# Designing a minibinder for ribosomal protein uS8

The target is small ribosomal subunit protein uS8 from a candidate division Zixibacteria bacterium.

Target sequence: MTDPIADLLTRLRNAYKAHKVAVDVPASGIKREIVRILQEKKYVKDHTELPDHKQGLLRVYLLYSAGDVPVLKGIQRVSRPGLRRYLDAEAVRQSTFNQRGMTVVSTSSGVMSNFDAAQRGVGGEVLLRCW

Starting binder sequence: SPEEKFEKAMRDAFDDLMKELREIIKEGGSLEDKLNALDTFQFLAIGIIVMFMKAKRKEAEANQ

All structures here are computed, so every effect on binding is a prediction and none is a measurement.

## Round 1

What happens when the binder takes E3D in its first helix and D39M in its second? Predicted affinity rises, and the pair becomes the running best. The starting design cannot be placed reliably on the target, but this one can, with M39 resting against the target's loop residue R100. Methionine may suit the hydrocarbon stem of that arginine. D3 makes no lasting contact, though with both mutations arriving together, neither can claim the gain alone.

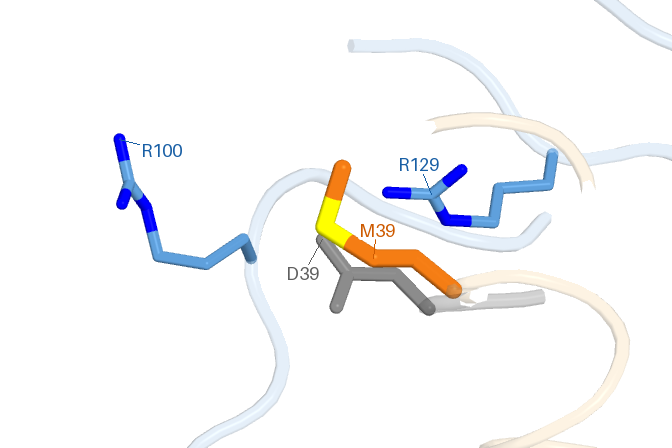
D39M near the target's R100 and R129, with the old side chain in gray, the new one in orange and target residues in blue. These views use one predicted model apiece and draw its polar contacts as dashes; the description keeps to bonds found in a majority of the models.

## Round 2

Does F52Y, which adds a hydroxyl to a ring in the second helix, make a difference? The variant is superior by the score, and Y52 is carried forward. Neither ring keeps a steady hold on the target, so contacts do not explain the improvement.

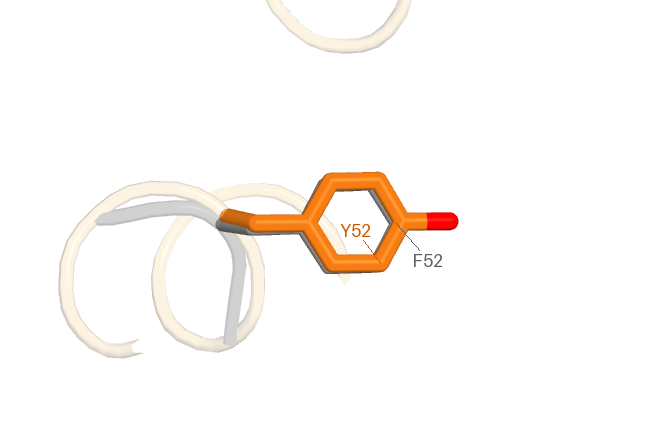
F52Y, with no target residue close enough to be drawn.

## Round 3

How does the binder fare with F43V and M51S, both in the second helix? Computed binding goes down sharply, and the pair is discarded. In the running best, F43 nestles among the target's L87, S95, Q99, T103, N114 and V126, with a backbone hydrogen bond to S95. M51 lies against the target's L87, D88 and A91. The variant has no dependable placement, plausibly because two smaller side chains leave too much of this surface uncovered.

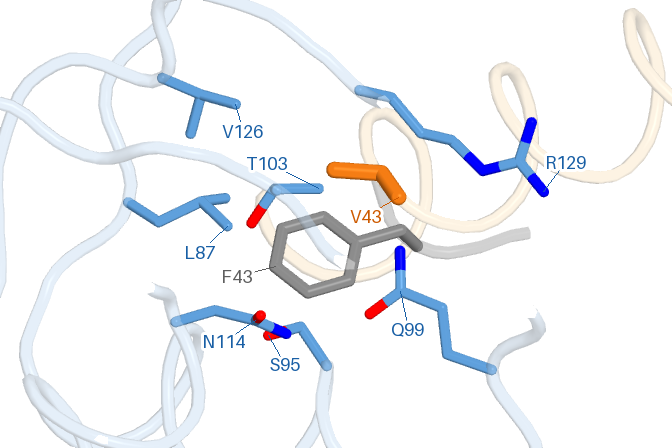
F43V with the target's L87, S95, Q99, T103, N114, V126 and R129.

## Round 4

Suppose the second helix gives up one threonine and gains another, through T40L and I46T? The modelled interaction gets much weaker, so the running best stands. T40 touches and hydrogen-bonds to Q76 and R129 on the target's strands, while I46 leans on its helical Q94 and S95. Leucine has no side-chain group for such bonds, and threonine offers less nonpolar surface than isoleucine. Either change could be why the binder's position becomes uncertain.

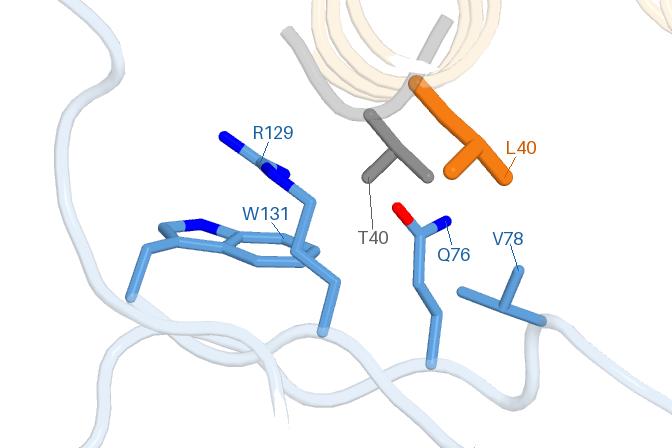
T40L beside the target's Q76, V78, R129 and W131.

## Round 5

What comes of L17I in the first helix together with F43W in the second? Predicted affinity is far lower, and neither mutation is kept. L17 only grazes the target's R85, whereas F43 is closely surrounded, and the variant finds no clear binding arrangement. Tryptophan may be too bulky for the space phenylalanine occupies, although L17I could also contribute.

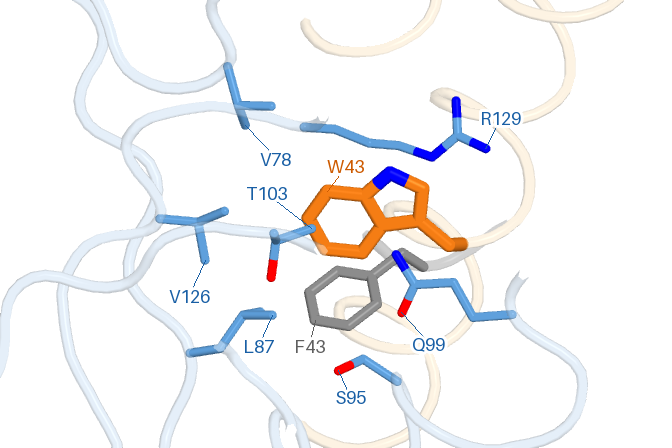
F43W among the target's V78, L87, S95, Q99, T103, V126 and R129.

## Round 6

How does the binder respond to T40Q alone, one polar residue for another? Predicted affinity falls steeply, and T40 stays. Glutamine can form hydrogen bonds, yet the model no longer settles on a complex. The target's Q76 and R129 seem to need a polar group held close to the binder's helix, as threonine's hydroxyl is.

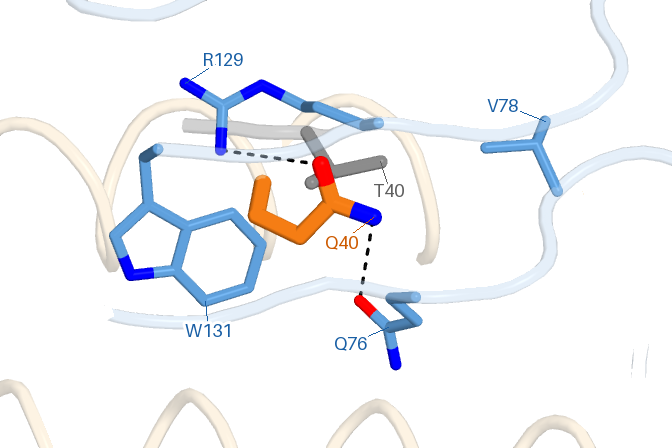
T40Q with the target's Q76, V78, R129 and W131.

## Round 7

Where do N36Q and I46S, both in the second helix, take the design? It is greatly inferior by the score and is set aside. N36 sits against the target's W131 and makes a backbone hydrogen bond with R129, while I46 covers the target's Q94 and S95. No reliable placement survives. A longer amide might fit poorly, or serine might cover too little, and the pair cannot separate these explanations.

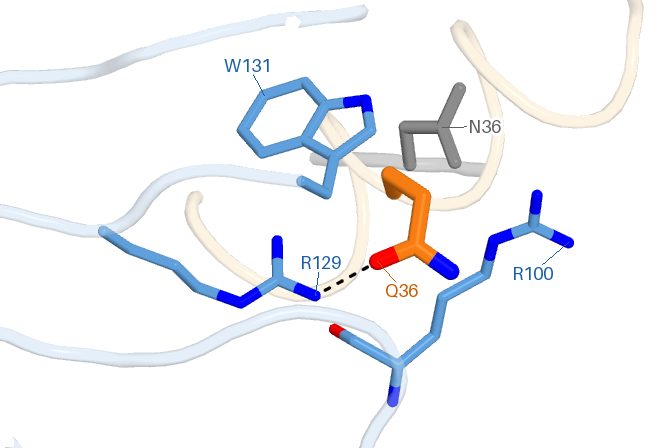
N36Q near the target's R100, R129 and W131.

## Round 8

What does I25E do by putting a charge in the first helix? Computed binding goes up by a large margin, making this the running best. Position 25 has no persistent target contact before or after, but other contacts shift. The binder's D12 now meets the target's L83, D16 forms a salt bridge with the target's R80, and N36 adds a hydrogen bond to the target's R129. Meanwhile, the binder's E20 loses its salt bridges to R80 and R85.

The effect appears indirect, perhaps a change in how the first helix sits. The contacts do not reveal why glutamate would cause it.

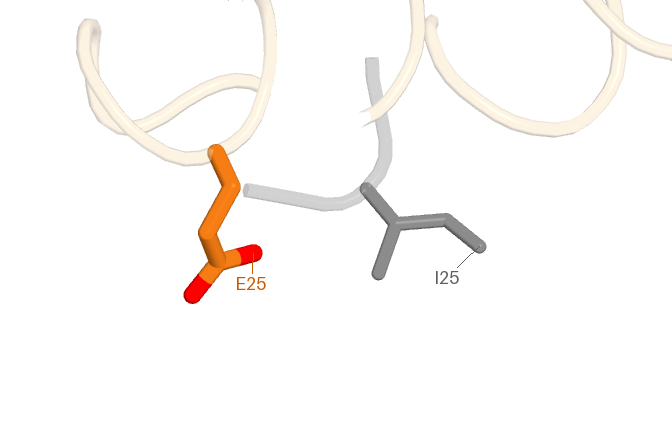
I25E, with the old binder laid onto the new pose and no target residue near enough to be drawn.

## Round 9

What follows from A13Y in the first helix and L44Q in the second? The modelled interaction becomes far weaker, and both are dropped. A13 just brushes the target's R85, while L44 presses against its V78 and R85. The variant cannot be positioned with any certainty. Tyrosine may crowd R85, and glutamine is probably a poorer neighbor for the nonpolar V78.

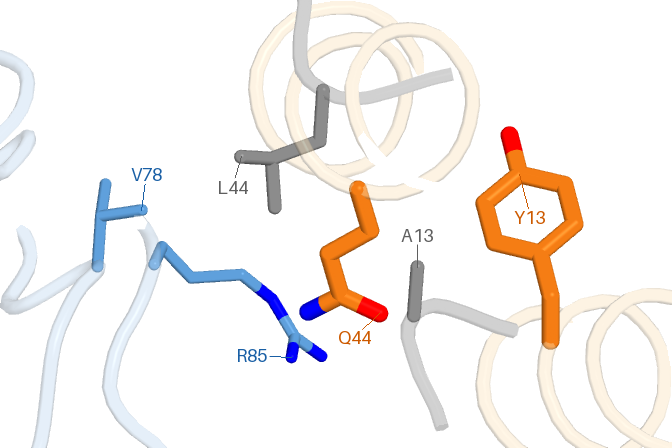
L44Q and A13Y with the target's V78 and R85.

## Round 10

What if the second helix takes T40F and F43Q, moving its ring back a turn? Predicted affinity is much lower, leaving the running best unchanged. F40 touches the target's V78 and R129 but lacks threonine's hydrogen bonds. Q43 contacts the target's S95 and Q99 and hydrogen-bonds to the latter, without reaching the rest of the site that F43 fills.

The binder's E20 gains a salt bridge to the target's R129, and M51 meets the target's Y86. However, N36 loses its backbone bond to R129, L44 leaves V78 and I46 leaves S95. The new contacts apparently cannot make up for the lost fit.

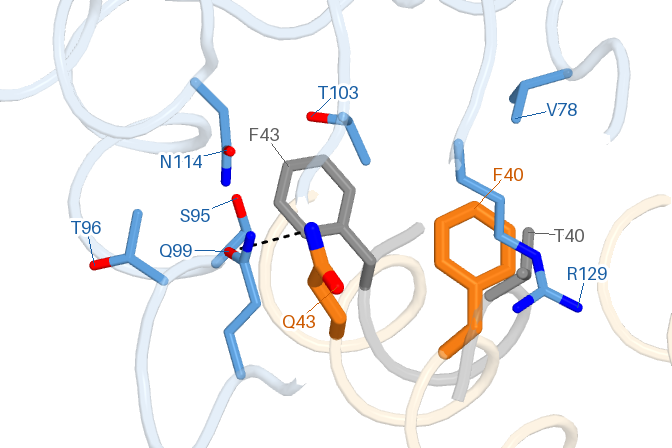
F43Q and T40F with the target's V78, S95, T96, Q99, T103, N114 and R129.

## Round 11

How does I46M fare, exchanging one nonpolar side chain for another in the second helix? Computed binding goes down heavily, and I46 is retained. Isoleucine rests on the target's Q94 and S95, but methionine holds no steady contact. This single mutation suggests that shape matters here, with a compact, branched side chain fitting better than a long, flexible one.

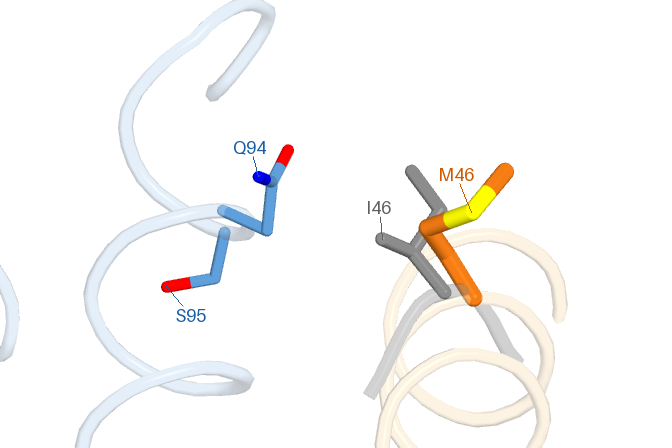
I46M beside the target's Q94 and S95.

## Round 12

What is the effect of E20D in the first helix with K54L in the second? The pair is far inferior by the score and goes no further. E20 only skims the target's Q76, and D20 forms a hydrogen bond with it. K54, however, makes salt bridges to the target's D88 and E90, which leucine replaces with a simple touch on E90. The binder's N36 also loses a hydrogen bond to R129, and F43 loses its backbone bond to S95 and its contact with N114. Removing the positive charge is a plausible cause, though it is not tested alone.

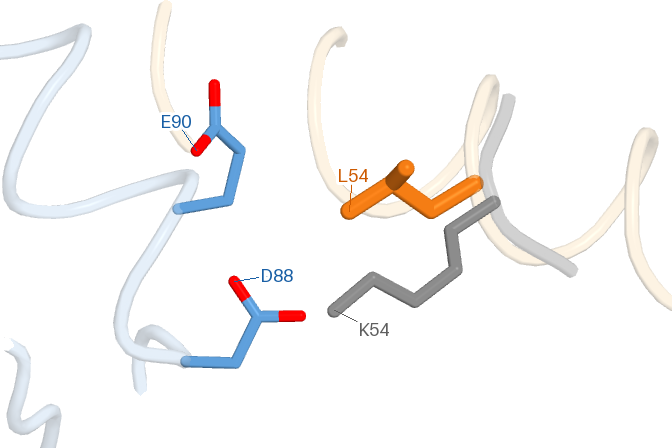
K54L with the target's D88 and E90.

## Round 13

How does the design take D12K in the first helix plus M51N in the second? Predicted affinity falls a long way, so both are rejected. D12 lies against the target's L83 and makes a backbone hydrogen bond with R85, and M51 covers the target's L87, D88 and A91. The variant's placement is unresolved. Lysine may be repelled by the nearby arginines, while asparagine is short and polar for a patch containing leucine and alanine.

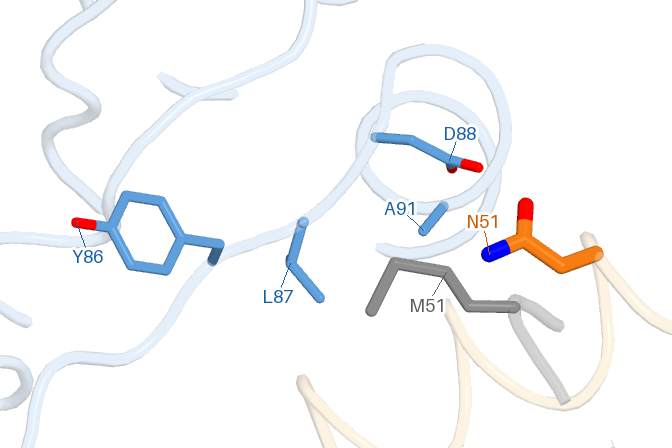
M51N near the target's Y86, L87, D88 and A91.

## Round 14

What results from L44A and K54N along the second helix? The modelled interaction is much weaker, and the running best remains. Alanine lacks leucine's reach toward the target's V78 and R85, and neutral asparagine cannot reproduce the salt bridges to the target's D88 and E90. No well-defined complex emerges, and either loss might be responsible.

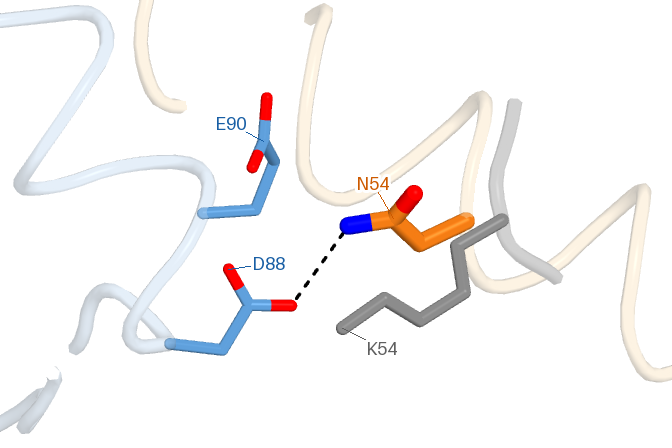
K54N beside the target's D88 and E90.

## Round 15

What does F43T do on its own in the second helix? Predicted affinity is lower, and F43 stays. Threonine makes only glancing contact with the target's S95, Q99, T103 and R129, giving up the ring's contacts with L87, N114 and V126. The binder's N36 loses a hydrogen bond to R129, and G47 loses its backbone bond to S95. Filling this site seems to help seat the neighboring turns too. The decline is milder than with the paired mutations at position 43, so their partners may share the blame.

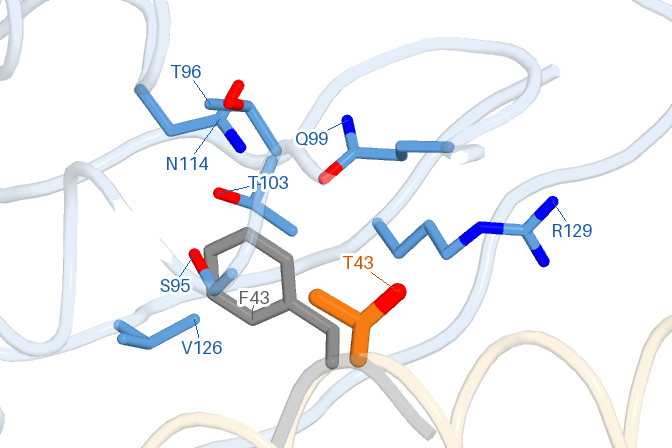
F43T with the target's S95, T96, Q99, T103, N114, V126 and R129.

## Round 16

What happens with I46N and M51K, which make the second helix more polar? Computed binding goes down drastically, and the pair is not kept. The contacts of I46 with the target's Q94 and S95, and of M51 with its L87, D88 and A91, give way to an uncertain placement. Lysine could in principle pair with D88, but nonpolar coverage at one or both positions seems to matter more.

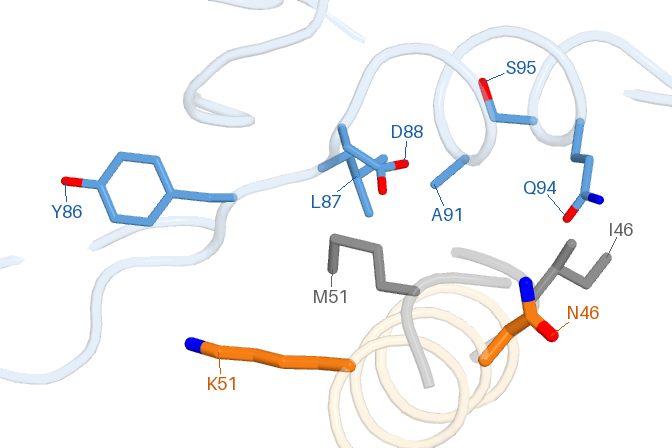
M51K and I46N with the target's Y86, L87, D88, A91, Q94 and S95.

## Round 17

How do M39E and I46L play out in the second helix? The variant is markedly inferior by the score and is discarded. Where M39 rests against the target's R100, E39 forms salt bridges with both R100 and R129. Yet L46 scarcely reaches the target's Q94 and no longer meets S95, and the binder's N36 loses a hydrogen bond to R129. Given the result for I46M, leucine's shape is a reasonable suspect, though glutamate may also compete with N36 for R129. New salt bridges do not guarantee higher predicted affinity.

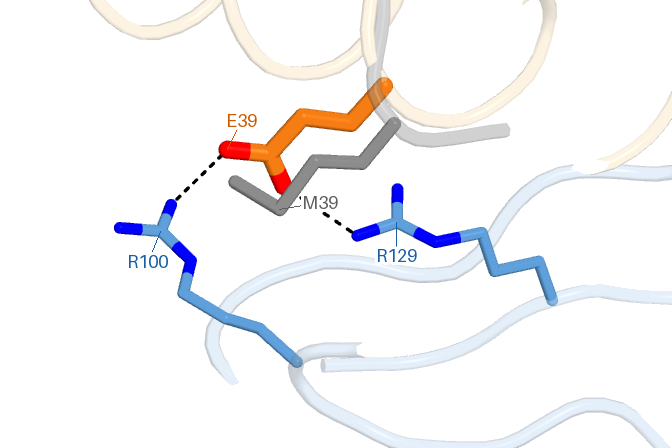
M39E with the target's R100 and R129.

## Round 18

What do L44G and V50R bring to the second helix? Predicted affinity falls sharply, and neither is adopted. L44 contacts the target's V78 and R85, and V50 tucks against its helical E90, A91 and Q94. The variant has no trustworthy placement. Glycine removes a side chain and may loosen the helix, while arginine may be too large for valine's spot despite the acidic E90 nearby.

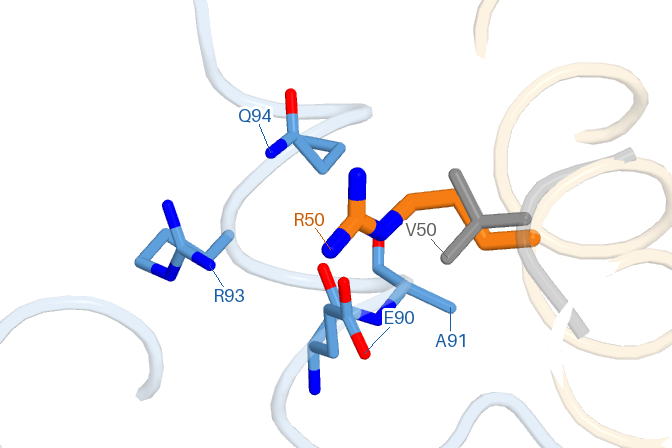
V50R, with the variant laid onto the earlier design's pose, near the target's E90, A91, R93 and Q94.

## The final design

The overall best is the design from round 8, carrying E3D, I25E, D39M and F52Y. Its predicted affinity is far higher than the starting design's, and its modelled interface is well defined.

Final binder sequence: SPDEKFEKAMRDAFDDLMKELREIEKEGGSLEDKLNALMTFQFLAIGIIVMYMKAKRKEAEANQ

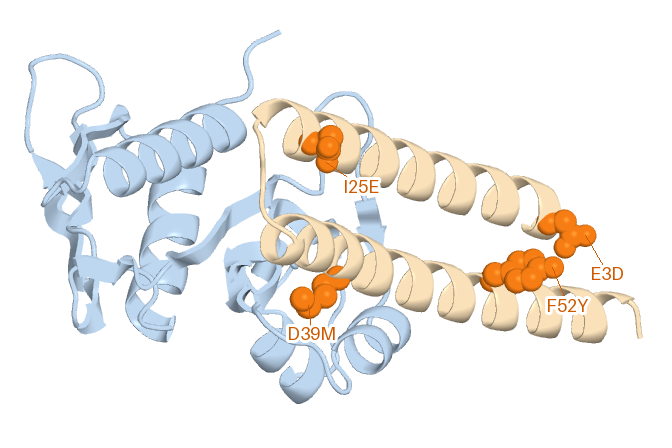
The final complex, with the target pale blue, the binder pale orange and the side chains that differ from the start as orange spheres.

## What this target wants from a binder

The predictions favor an interface carried mainly by the binder's second helix, and single mutations give the clearest evidence at three positions. Position 43 wants phenylalanine's ring in the site bounded by the target's L87, S95, Q99, T103, N114 and V126. Position 40 wants a short hydrogen-bonding side chain, threonine, against the target's Q76 and R129. Position 46 wants isoleucine's particular shape against the target's Q94 and S95.

Support for the remaining positions comes from modelled contacts and paired mutations. The binder's M39, L44, V50 and M51 supply nonpolar coverage, N36 hydrogen-bonds to the target's R129, and G47 makes a backbone bond to the target's S95. Charges complement each other at the edges, with K54 facing the target's D88 and E90, and D16 facing its R80 and R85, near where D12 meets L83 and R85.

The predictions argue against shrinking the nonpolar contact residues or making them polar, enlarging positions 40 and 43, removing the charge at 54, or assuming that a similar side chain will do at 46. They also favor looking beyond the interface, since E25 and Y52 each raise predicted affinity without any steady contact with the target.